Engineer: The target is an HTH lysR-type domain-containing protein from Kozakia baliensis: MDTRRLAAFIKVVDVGSVTRAASLLHIAQPALSQQMVALEGEFRQKLLIRSPRGVSLTPAGRALYHHAHIMLRQEAEARRSVSQPGLVVSGEVCVGLAPSSSATSLALPLLRKVRVSGVRTYGTKKVH

The starting antibody Fv, numbered sequentially along each chain, is: VH: QVQLVQSGAEVKKPGASVKVSCKASGYDFLLSPMHWVRQAPGQGLEWIGKIFPDLGYTHFNQKFEDRATLTVDRSTSTVYMELSSLRSEDTAVYYCAKQEYTALYYWGQGTTVTVSS VL: DIQMTQSPSSLSASVGDRVTITCRTSGNIGNNLAWYQQKPGKAPKLLIYNVNSLADAVPSRFSGSGSGTDYTLTISSLQPEDFATYYCQHRDFRTFTFGGGTKVEIK

Folding the sequences together gives this model.
């Protein structure tokens, strides 16, 4: 599952036109149309109904639209968590990571109620 | 749970500007267009415009195109609607609304703007 | 731009009545039509999108139909909580447009 295709799919649906969405995204319309066909091929389902009035969703497309929003929100959260490791407390806590990540993988001992506990946890946990 | 929380009521004089905020939570702010809709007392709903927060791209009702501005602050997941050159007929409740698919599924609580002459 | 004409502008009905509200458009809008309910002092609430698809948690007594330029919202058995104003709405890729509204009053 390519999350970039899911984002393009959401844009096509929200705009209501492959041509207009391609213009907004600054990509060629045949390329965006091919991405929609590829997504339909992956699920072996029609997702879009195309007409002179624009595009709408099949029942399978409506289901994917719902899950695409959830998945992309989780992807954004994961990227944010990786950029600020340890910032988990509200939460994440950032402990000032350097590029050499291996030495810092256990850098959270001070805030490690994690090892025991409960809810919060930690770390890595929401990695999360 | 999608929530849209708007700024508080405003009282303005004719000729002034007003800036209403809409803070979004519970979804990825960048993925969905945010709309603004107003309703004058005793009147129907009137669409003002929309913004795609990831691109900054906007579309407006032609009636407002020269007076309305939509901006975003991505760090706070907030959309701002500014209406300039206010007149008494701009007195209304202003709503932000999140688009989902073809319709406006989630709405803010509304912000009353009063333009008193 | 597509113009939207709702009728009637208001109506009075009794609990249990079947209520029908129409929305006519100046051009063919296909499936790009939604219906909203608004109670006094509240934000609008989506009832129906895409002509005939119920939004989440909307009672099944609400239904939508229509095509081309003529669209209908039906409440099969009016309940006291259905006292509200109803709006149709059309969109294209640029703009959203609301109908003028229909106020439903309980007799």
């Amino acid at each position: 599952m390519d999350t970039r295709r899911l984002a393009a799919f959401i844009k096509v649906v929200d705009v209501g036109s492959v041509t207009r969405a391609a213009s907004l995204l600054h990509i060629a319309q045949p390329a965006l149309s091919q991405q929609m066909v590829a997504l339909e091929g992956e699920f072996r389902q029609k997702l879009l109904i195309r007409s002179p009035r624009g595009v709408s969703l099949t029942p399978a497309g409506r289901a994917l639209y719902h899950h695409a929003h959830i998945m992309l929100r989780q992807e954004a959260e994961a990227r944010r968590s990786v950029s600020q490791p340890g910032l988990v407390v509200s939460g994440e806590v950032c402990v000032g990571l350097a590029p050499s990540s291996s030495a810092t993988s256990l850098a959270l001992p001070l805030l490690r109620k994690v090892r025991v506990s409960g809810v919060r946890t930690y770390g890595t946990k929401k990695v999360h | 749970q999608v929530q849209l929380v708007q700024s508080g009521a405003e009282v303005k004089k004719p000729g002034a500007s007003v800036k209403v905020s809409c803070k979004a939570s519970g979804y990825d702010f960048l993925l969905s267009p945010m709309h603004w809709v107003r309703q004058a007392p005793g009147q129907g709903l009137e669409w003002i415009g929309k913004i795609f927060p990831d691109l900054g791209y906007t579309h407006f009702n032609q009636k407002f195109e020269d007076r309305a501005t939509l901006t975003v602050d991505r760090s706070t997941s907030t959309v701002y609607m500014e209406l300039s050159s206010l007149r008494s007929e701009d007195t209304a409740v202003y709503y932000c609304a999140k688009q989902e698919y073809t319709a406006l599924y989630y709405w803010g609580q509304g912000t009353t703007v009063t333009v008193s002459s | 731009d597509i113009q939207m004409t709702q009728s009637p502008s208001s109506l009075s009905a009794s609990v249990g009545d079947r209520v029908t509200i129409t929305c006519r458009t100046s051009g063919n809008i296909g499936n790009n039509l939604a219906w909203y309910q608004q109670k006094p002092g509240k934000a609008p609430k989506l009832l129906i999108y895409n002509v005939n698809s119920l939004a989440d948690a909307v009672p099944s007594r609400f239904s939508g139909s229509g095509s081309g330029t003529d669209y209908t919202l039906t409440i099969s058995s009016l309940q006291p909580e259905d006292f509200a104003t109803y709006y149709c709405q059309h969109r294209d890729f640029r703009t959203f447009t609301f109908g003028g509204g229909t106020k439903v009053e309980i007799k």

Where do they meet?

Analyst: Along the target's helical stretches Ile10–Val15, Arg20–Leu24 and Arg62–Ala76, and a loop and strand spanning Pro52–Leu57. Every complex here is modeled, so the outcomes are predictions, not measurements. Antibody residues are marked heavy or light; the others are the target's.

Engineer: With the start as the reference, what does light N32R do?

Analyst: Light Asn32, in CDR-L1, grazes Arg53. The mutation is predicted to be strongly deleterious. Arginine hydrogen-bonds to the Arg53 backbone, but the antibody repositions, separating heavy Asp28 from Arg73 and light Arg91 from Val13. Those losses probably outweigh the gain.

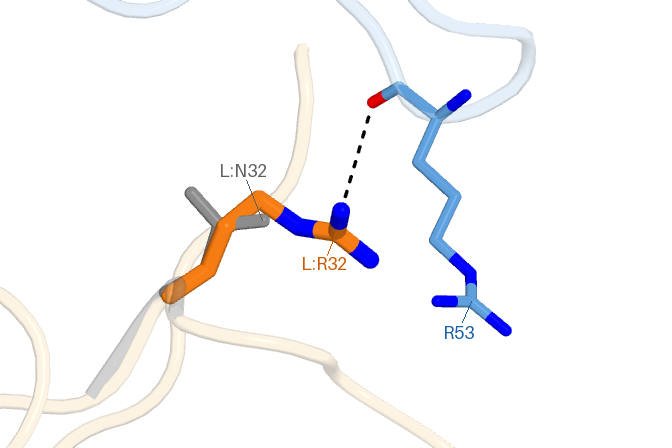
Light N32R by target Arg53, with the old binder overlaid on the new pose, the old side chain gray, the new orange and target residues blue. The close-ups each come from a single predicted structure, whose polar contacts are dashed; the text follows the consensus of the predictions, so the two can differ.

Engineer: And heavy E100Y?

Analyst: Heavy Glu100, in CDR-H3, forms a salt bridge with Arg62 and rests against Tyr65. Tyrosine is predicted to be beneficial, and this variant becomes the reference. The bridge goes, the Tyr65 contact stays, and in an adjusted pose light Ser53 hydrogen-bonds to Arg62. An aromatic partner may suit Tyr65 better.

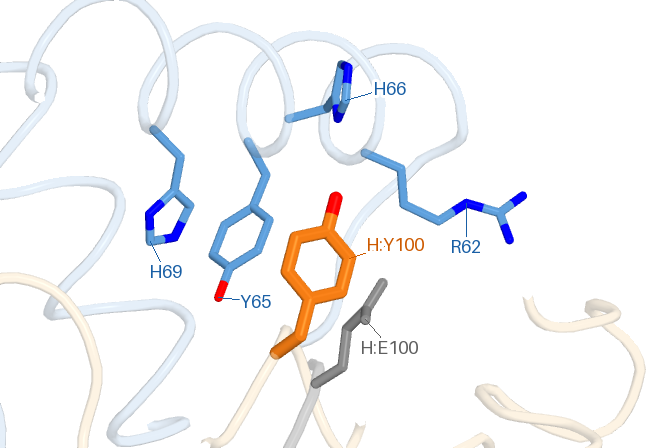
Heavy E100Y with target Arg62, Tyr65, His66 and His69.

Engineer: What about heavy D54N?

Analyst: Heavy Asp54, in CDR-H2, makes a salt bridge with Lys11. The prediction is strongly deleterious. Asparagine still hydrogen-bonds to Lys11, and light Arg91 gains a bond to the Val15 backbone. Since the shape hardly changes, the missing charge is the likely cause.

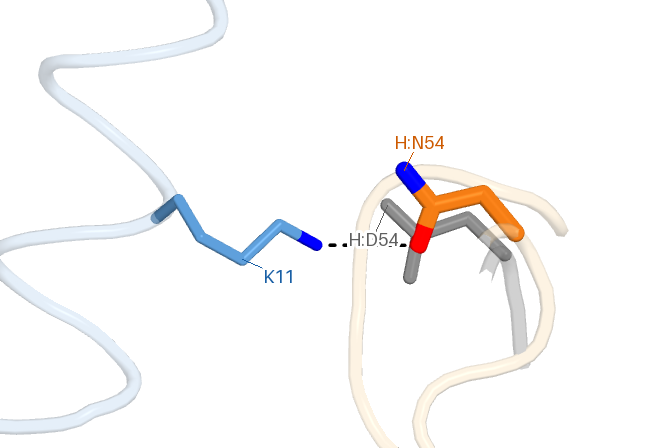
Heavy D54N beside target Lys11.

Engineer: How does heavy Y101W fare?

Analyst: Heavy Tyr101, in CDR-H3, nestles among Val13, Leu57, Arg62 and Tyr65. It hydrogen-bonds to the Leu57 backbone, while its own backbone bonds to Tyr65. Tryptophan is predicted to be strongly deleterious. Only the Leu57 hydrogen bond disappears, though the larger ring may also strain the fit.

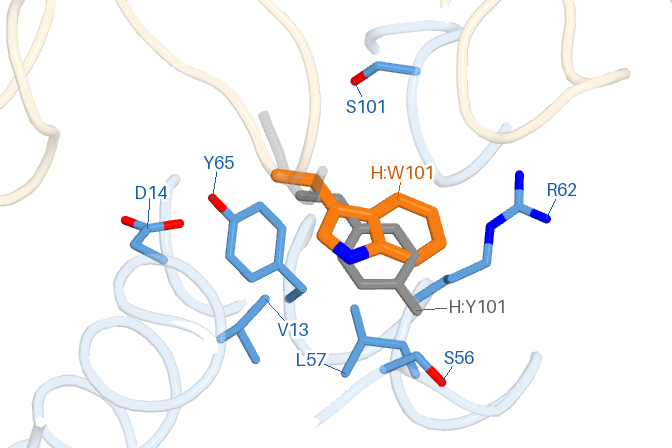
Heavy Y101W with target Val13, Asp14, Ser56, Leu57, Arg62, Tyr65 and Ser101.

Engineer: And heavy Y100W?

Analyst: Heavy Tyr100 lies against Tyr65. This mutation is predicted to be strongly deleterious. The antibody moves, tryptophan leaves Tyr65 and merely brushes Arg53, and light Ser53 releases Arg62. The position seems to accommodate a single ring but not a fused pair.

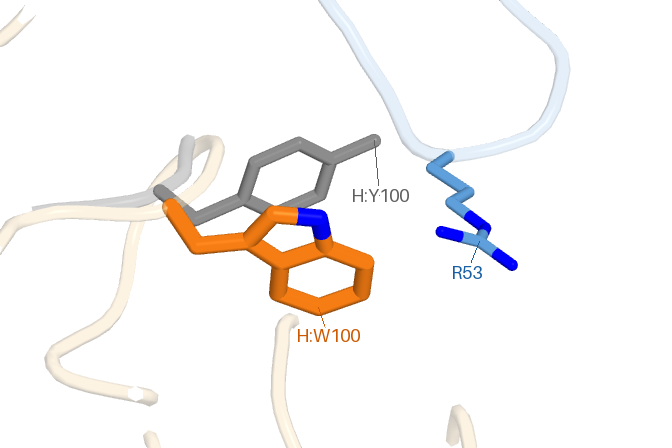
Heavy Y100W near target Arg53, with the old binder overlaid on the new pose.

Engineer: What happens with light R91D?

Analyst: Light Arg91, in CDR-L3, hydrogen-bonds to the backbones of Val13 and Asp14. Aspartate is predicted to be strongly deleterious, and the variant cannot be placed reliably on the target. A short, acidic side chain presumably cannot replace a long donor to backbone carbonyls.

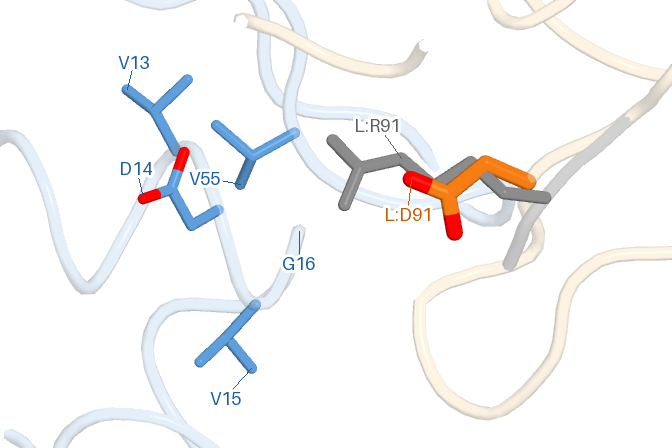
Light R91D, overlaid on the earlier design's pose, with target Val13, Asp14, Val15, Gly16 and Val55.

Engineer: What about heavy S32G?

Analyst: Heavy Ser32, in CDR-H1, skims Asp14 and His69. The change is predicted to be neutral, so the reference stays. Glycine still skims Asp14. Heavy Tyr100 gains contact with His69 and light Asn32 bonds to the Arg53 backbone, while light Ser53 loses Arg62. The serine side chain apparently contributes little.

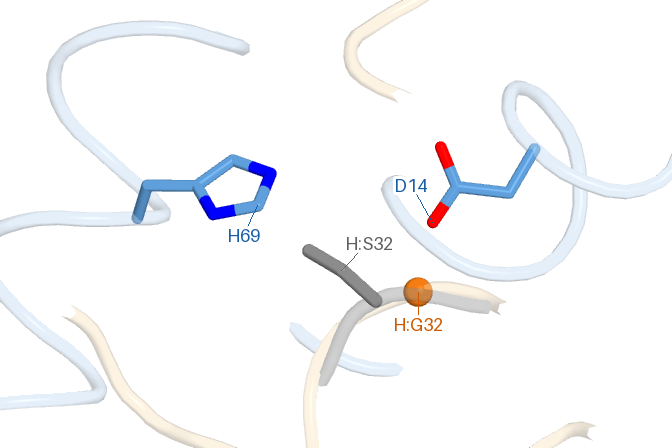
Heavy S32G with target Asp14 and His69.

Engineer: And heavy Q99D?

Analyst: Heavy Gln99, in CDR-H3, hydrogen-bonds to the Asp14 backbone. The predicted effect is strongly deleterious, with no dependable placement for the antibody. Aspartate lacks glutamine's donor group and would bring negative charge toward Asp14, either of which could explain this.

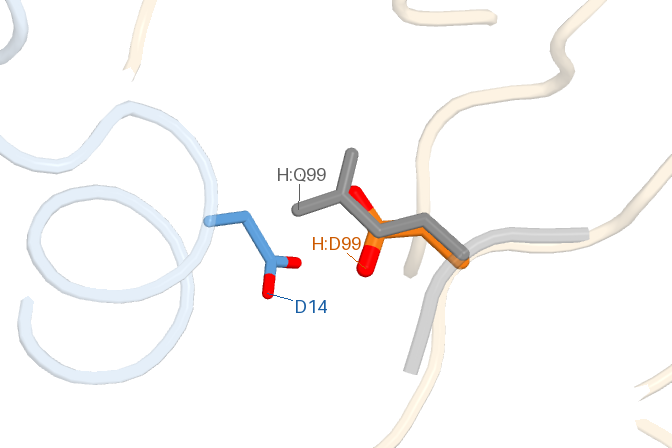
Heavy Q99D, overlaid on the earlier design's pose, beside target Asp14.

Engineer: What does light F93R do?

Analyst: Light Phe93, in CDR-L3, leans on Val15 and Arg20. Arginine is predicted to be beneficial, giving a new reference. It bonds to the Pro52 backbone and pairs backbone to backbone with Arg53. As the antibody resettles, heavy Leu31 meets Ile10, heavy Phe52 meets Asp14 and heavy Leu55 meets Lys11, while light Ser53 loses Arg62. The gain may owe more to this reseating than to the arginine side chain.

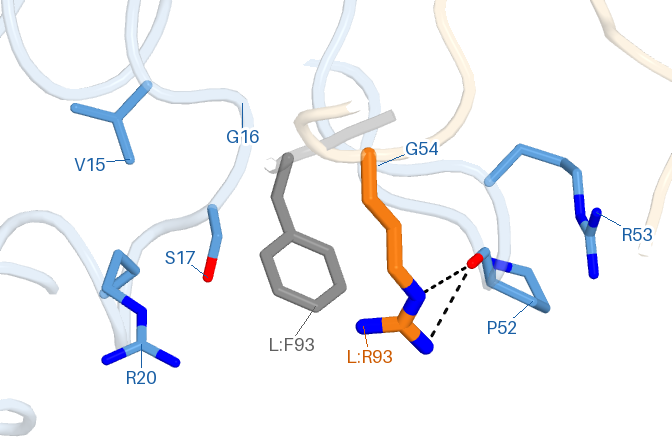
Light F93R with target Val15, Gly16, Ser17, Arg20, Pro52, Arg53 and Gly54.

Engineer: How about light R94E?

Analyst: Light Arg94, also in CDR-L3, presses against Arg20, bringing positive charges together. The reversal is predicted to be beneficial and is carried into the reference. Glutamate forms a salt bridge with Arg20 and touches Val15, and heavy Tyr57 now lies against Arg20 and hydrogen-bonds to it. Turning repulsion into attraction is the likely reason.

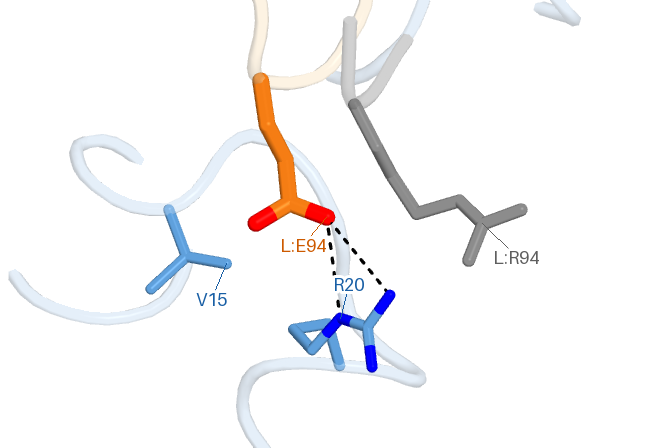
Light R94E with target Val15 and Arg20.

Engineer: And heavy Y101H?

Analyst: Heavy Tyr101 still sits among Val13, Leu57, Arg62 and Tyr65, bonded to Leu57 and Tyr65. Histidine is predicted to be neutral and is not kept. It gives up Val13 and the Leu57 bond. However, heavy Lys50 bonds to the Val15 backbone, light Asn31 bonds to the Leu57 backbone, and heavy Tyr100 reaches His69, perhaps compensating. Tryptophan loses the same Leu57 bond, so its penalty more likely reflects bulk.

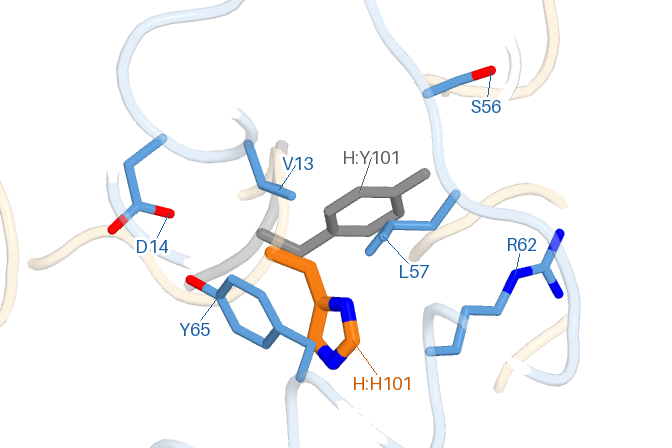
Heavy Y101H with target Val13, Asp14, Ser56, Leu57, Arg62 and Tyr65.

Engineer: What happens with heavy Y57K?

Analyst: Heavy Tyr57, in CDR-H2, contacts Leu24 and Arg20, hydrogen-bonding to the latter. Lysine is predicted to be deleterious. It retains only Leu24, and the altered pose parts heavy Leu55 from Lys11. A positive side chain is probably a poor neighbor for Arg20.

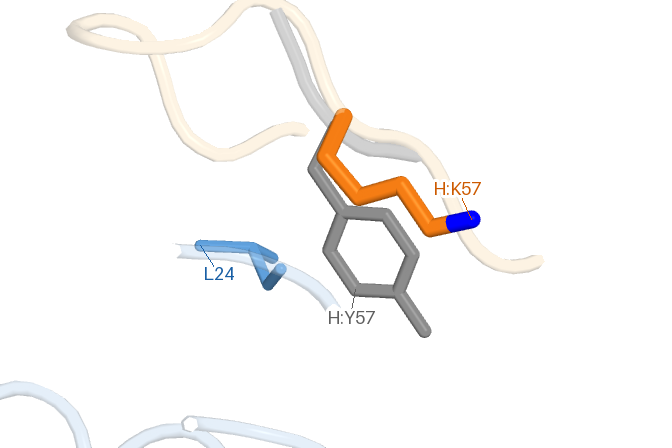
Heavy Y57K by target Leu24, with the old binder overlaid on the new pose.

Engineer: And heavy Y27F?

Analyst: Heavy Tyr27, in CDR-H1, has only a glancing contact with Arg73. The prediction is neutral, leaving the reference unchanged. Phenylalanine makes the same faint contact, so the hydroxyl looks dispensable.

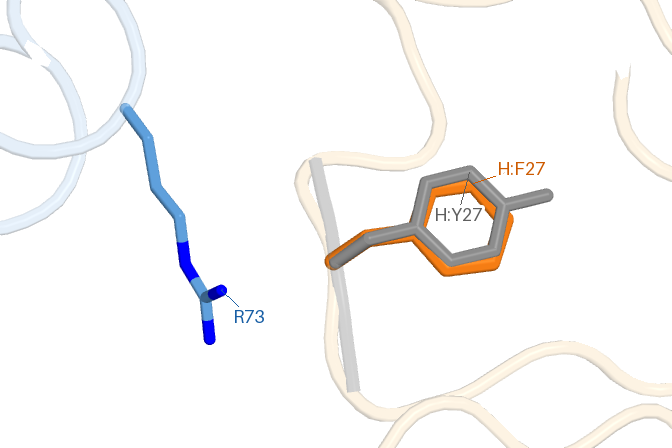
Heavy Y27F near target Arg73.

Engineer: What about light R93G?

Analyst: Light Arg93 bonds to the Pro52 backbone and pairs its own backbone with Arg53, whose like-charged side chain it also touches. Glycine is predicted to be neutral, so arginine stays. Only the backbone pairing survives. That may be what matters here, or relief from repulsion may offset the lost contacts.

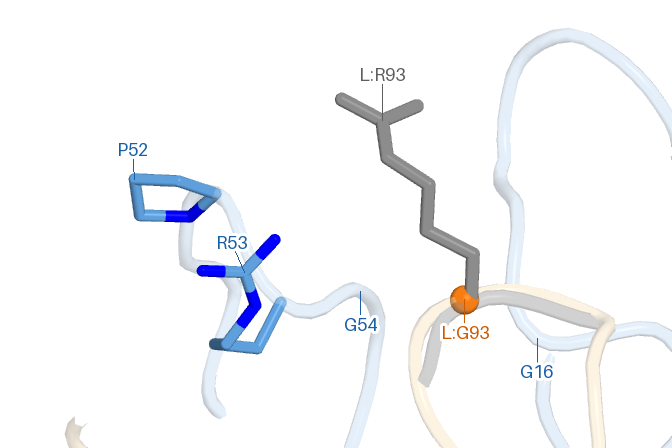
Light R93G with target Gly16, Pro52, Arg53 and Gly54.

Engineer: And heavy L30F?

Analyst: Heavy Leu30, in CDR-H1, has no consistent target contact. Phenylalanine is predicted to be neutral and is not adopted. It just reaches Lys11, probably too peripherally to matter.

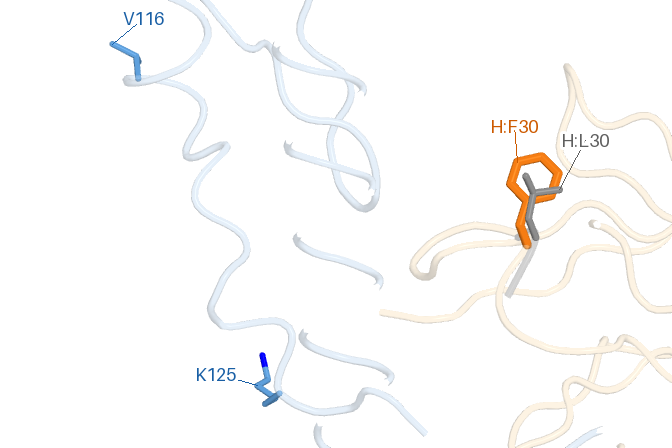
Heavy L30F with target Val116 and Lys125.

Engineer: Which design comes out best?

Analyst: The one carrying heavy E100Y, light F93R and light R94E. It is predicted to bind far better than the start, with a confidently modeled interface: VH: QVQLVQSGAEVKKPGASVKVSCKASGYDFLLSPMHWVRQAPGQGLEWIGKIFPDLGYTHFNQKFEDRATLTVDRSTSTVYMELSSLRSEDTAVYYCAKQYYTALYYWGQGTTVTVSS VL: DIQMTQSPSSLSASVGDRVTITCRTSGNIGNNLAWYQQKPGKAPKLLIYNVNSLADAVPSRFSGSGSGTDYTLTISSLQPEDFATYYCQHRDRETFTFGGGTKVEIK

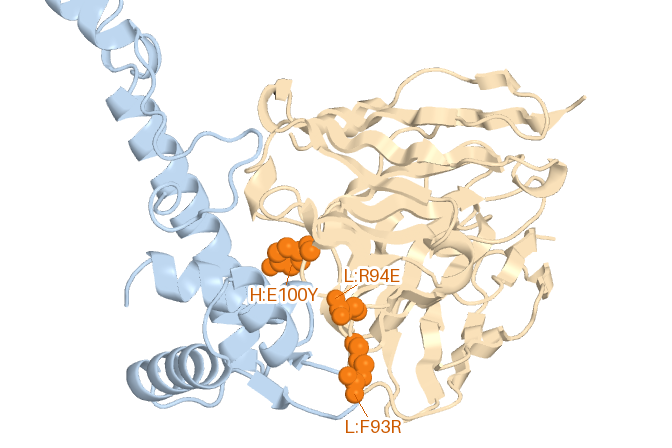
The final complex, with the target pale blue, the binder pale orange and side chains that differ from the start as orange spheres.

Engineer: So what does this target want from a binder?

Analyst: The predictions favor acidic partners for its basic residues Lys11 and Arg20, at heavy 54 and light 94, with heavy Tyr57 spanning Arg20 and Leu24. They favor long hydrogen-bond donors, heavy Gln99 and light Arg91, at the backbone around Val13 and Asp14. Near Tyr65 they favor single aromatic rings: tyrosine at heavy 100, and tyrosine or histidine at heavy 101. Light 93 can be arginine or glycine, both pairing with the Arg53 backbone.

They disfavor tryptophan at heavy 100 or 101, aspartate at heavy 99 or light 91, losing the charge at heavy 54, and adding positive side chains at light 32 or heavy 57.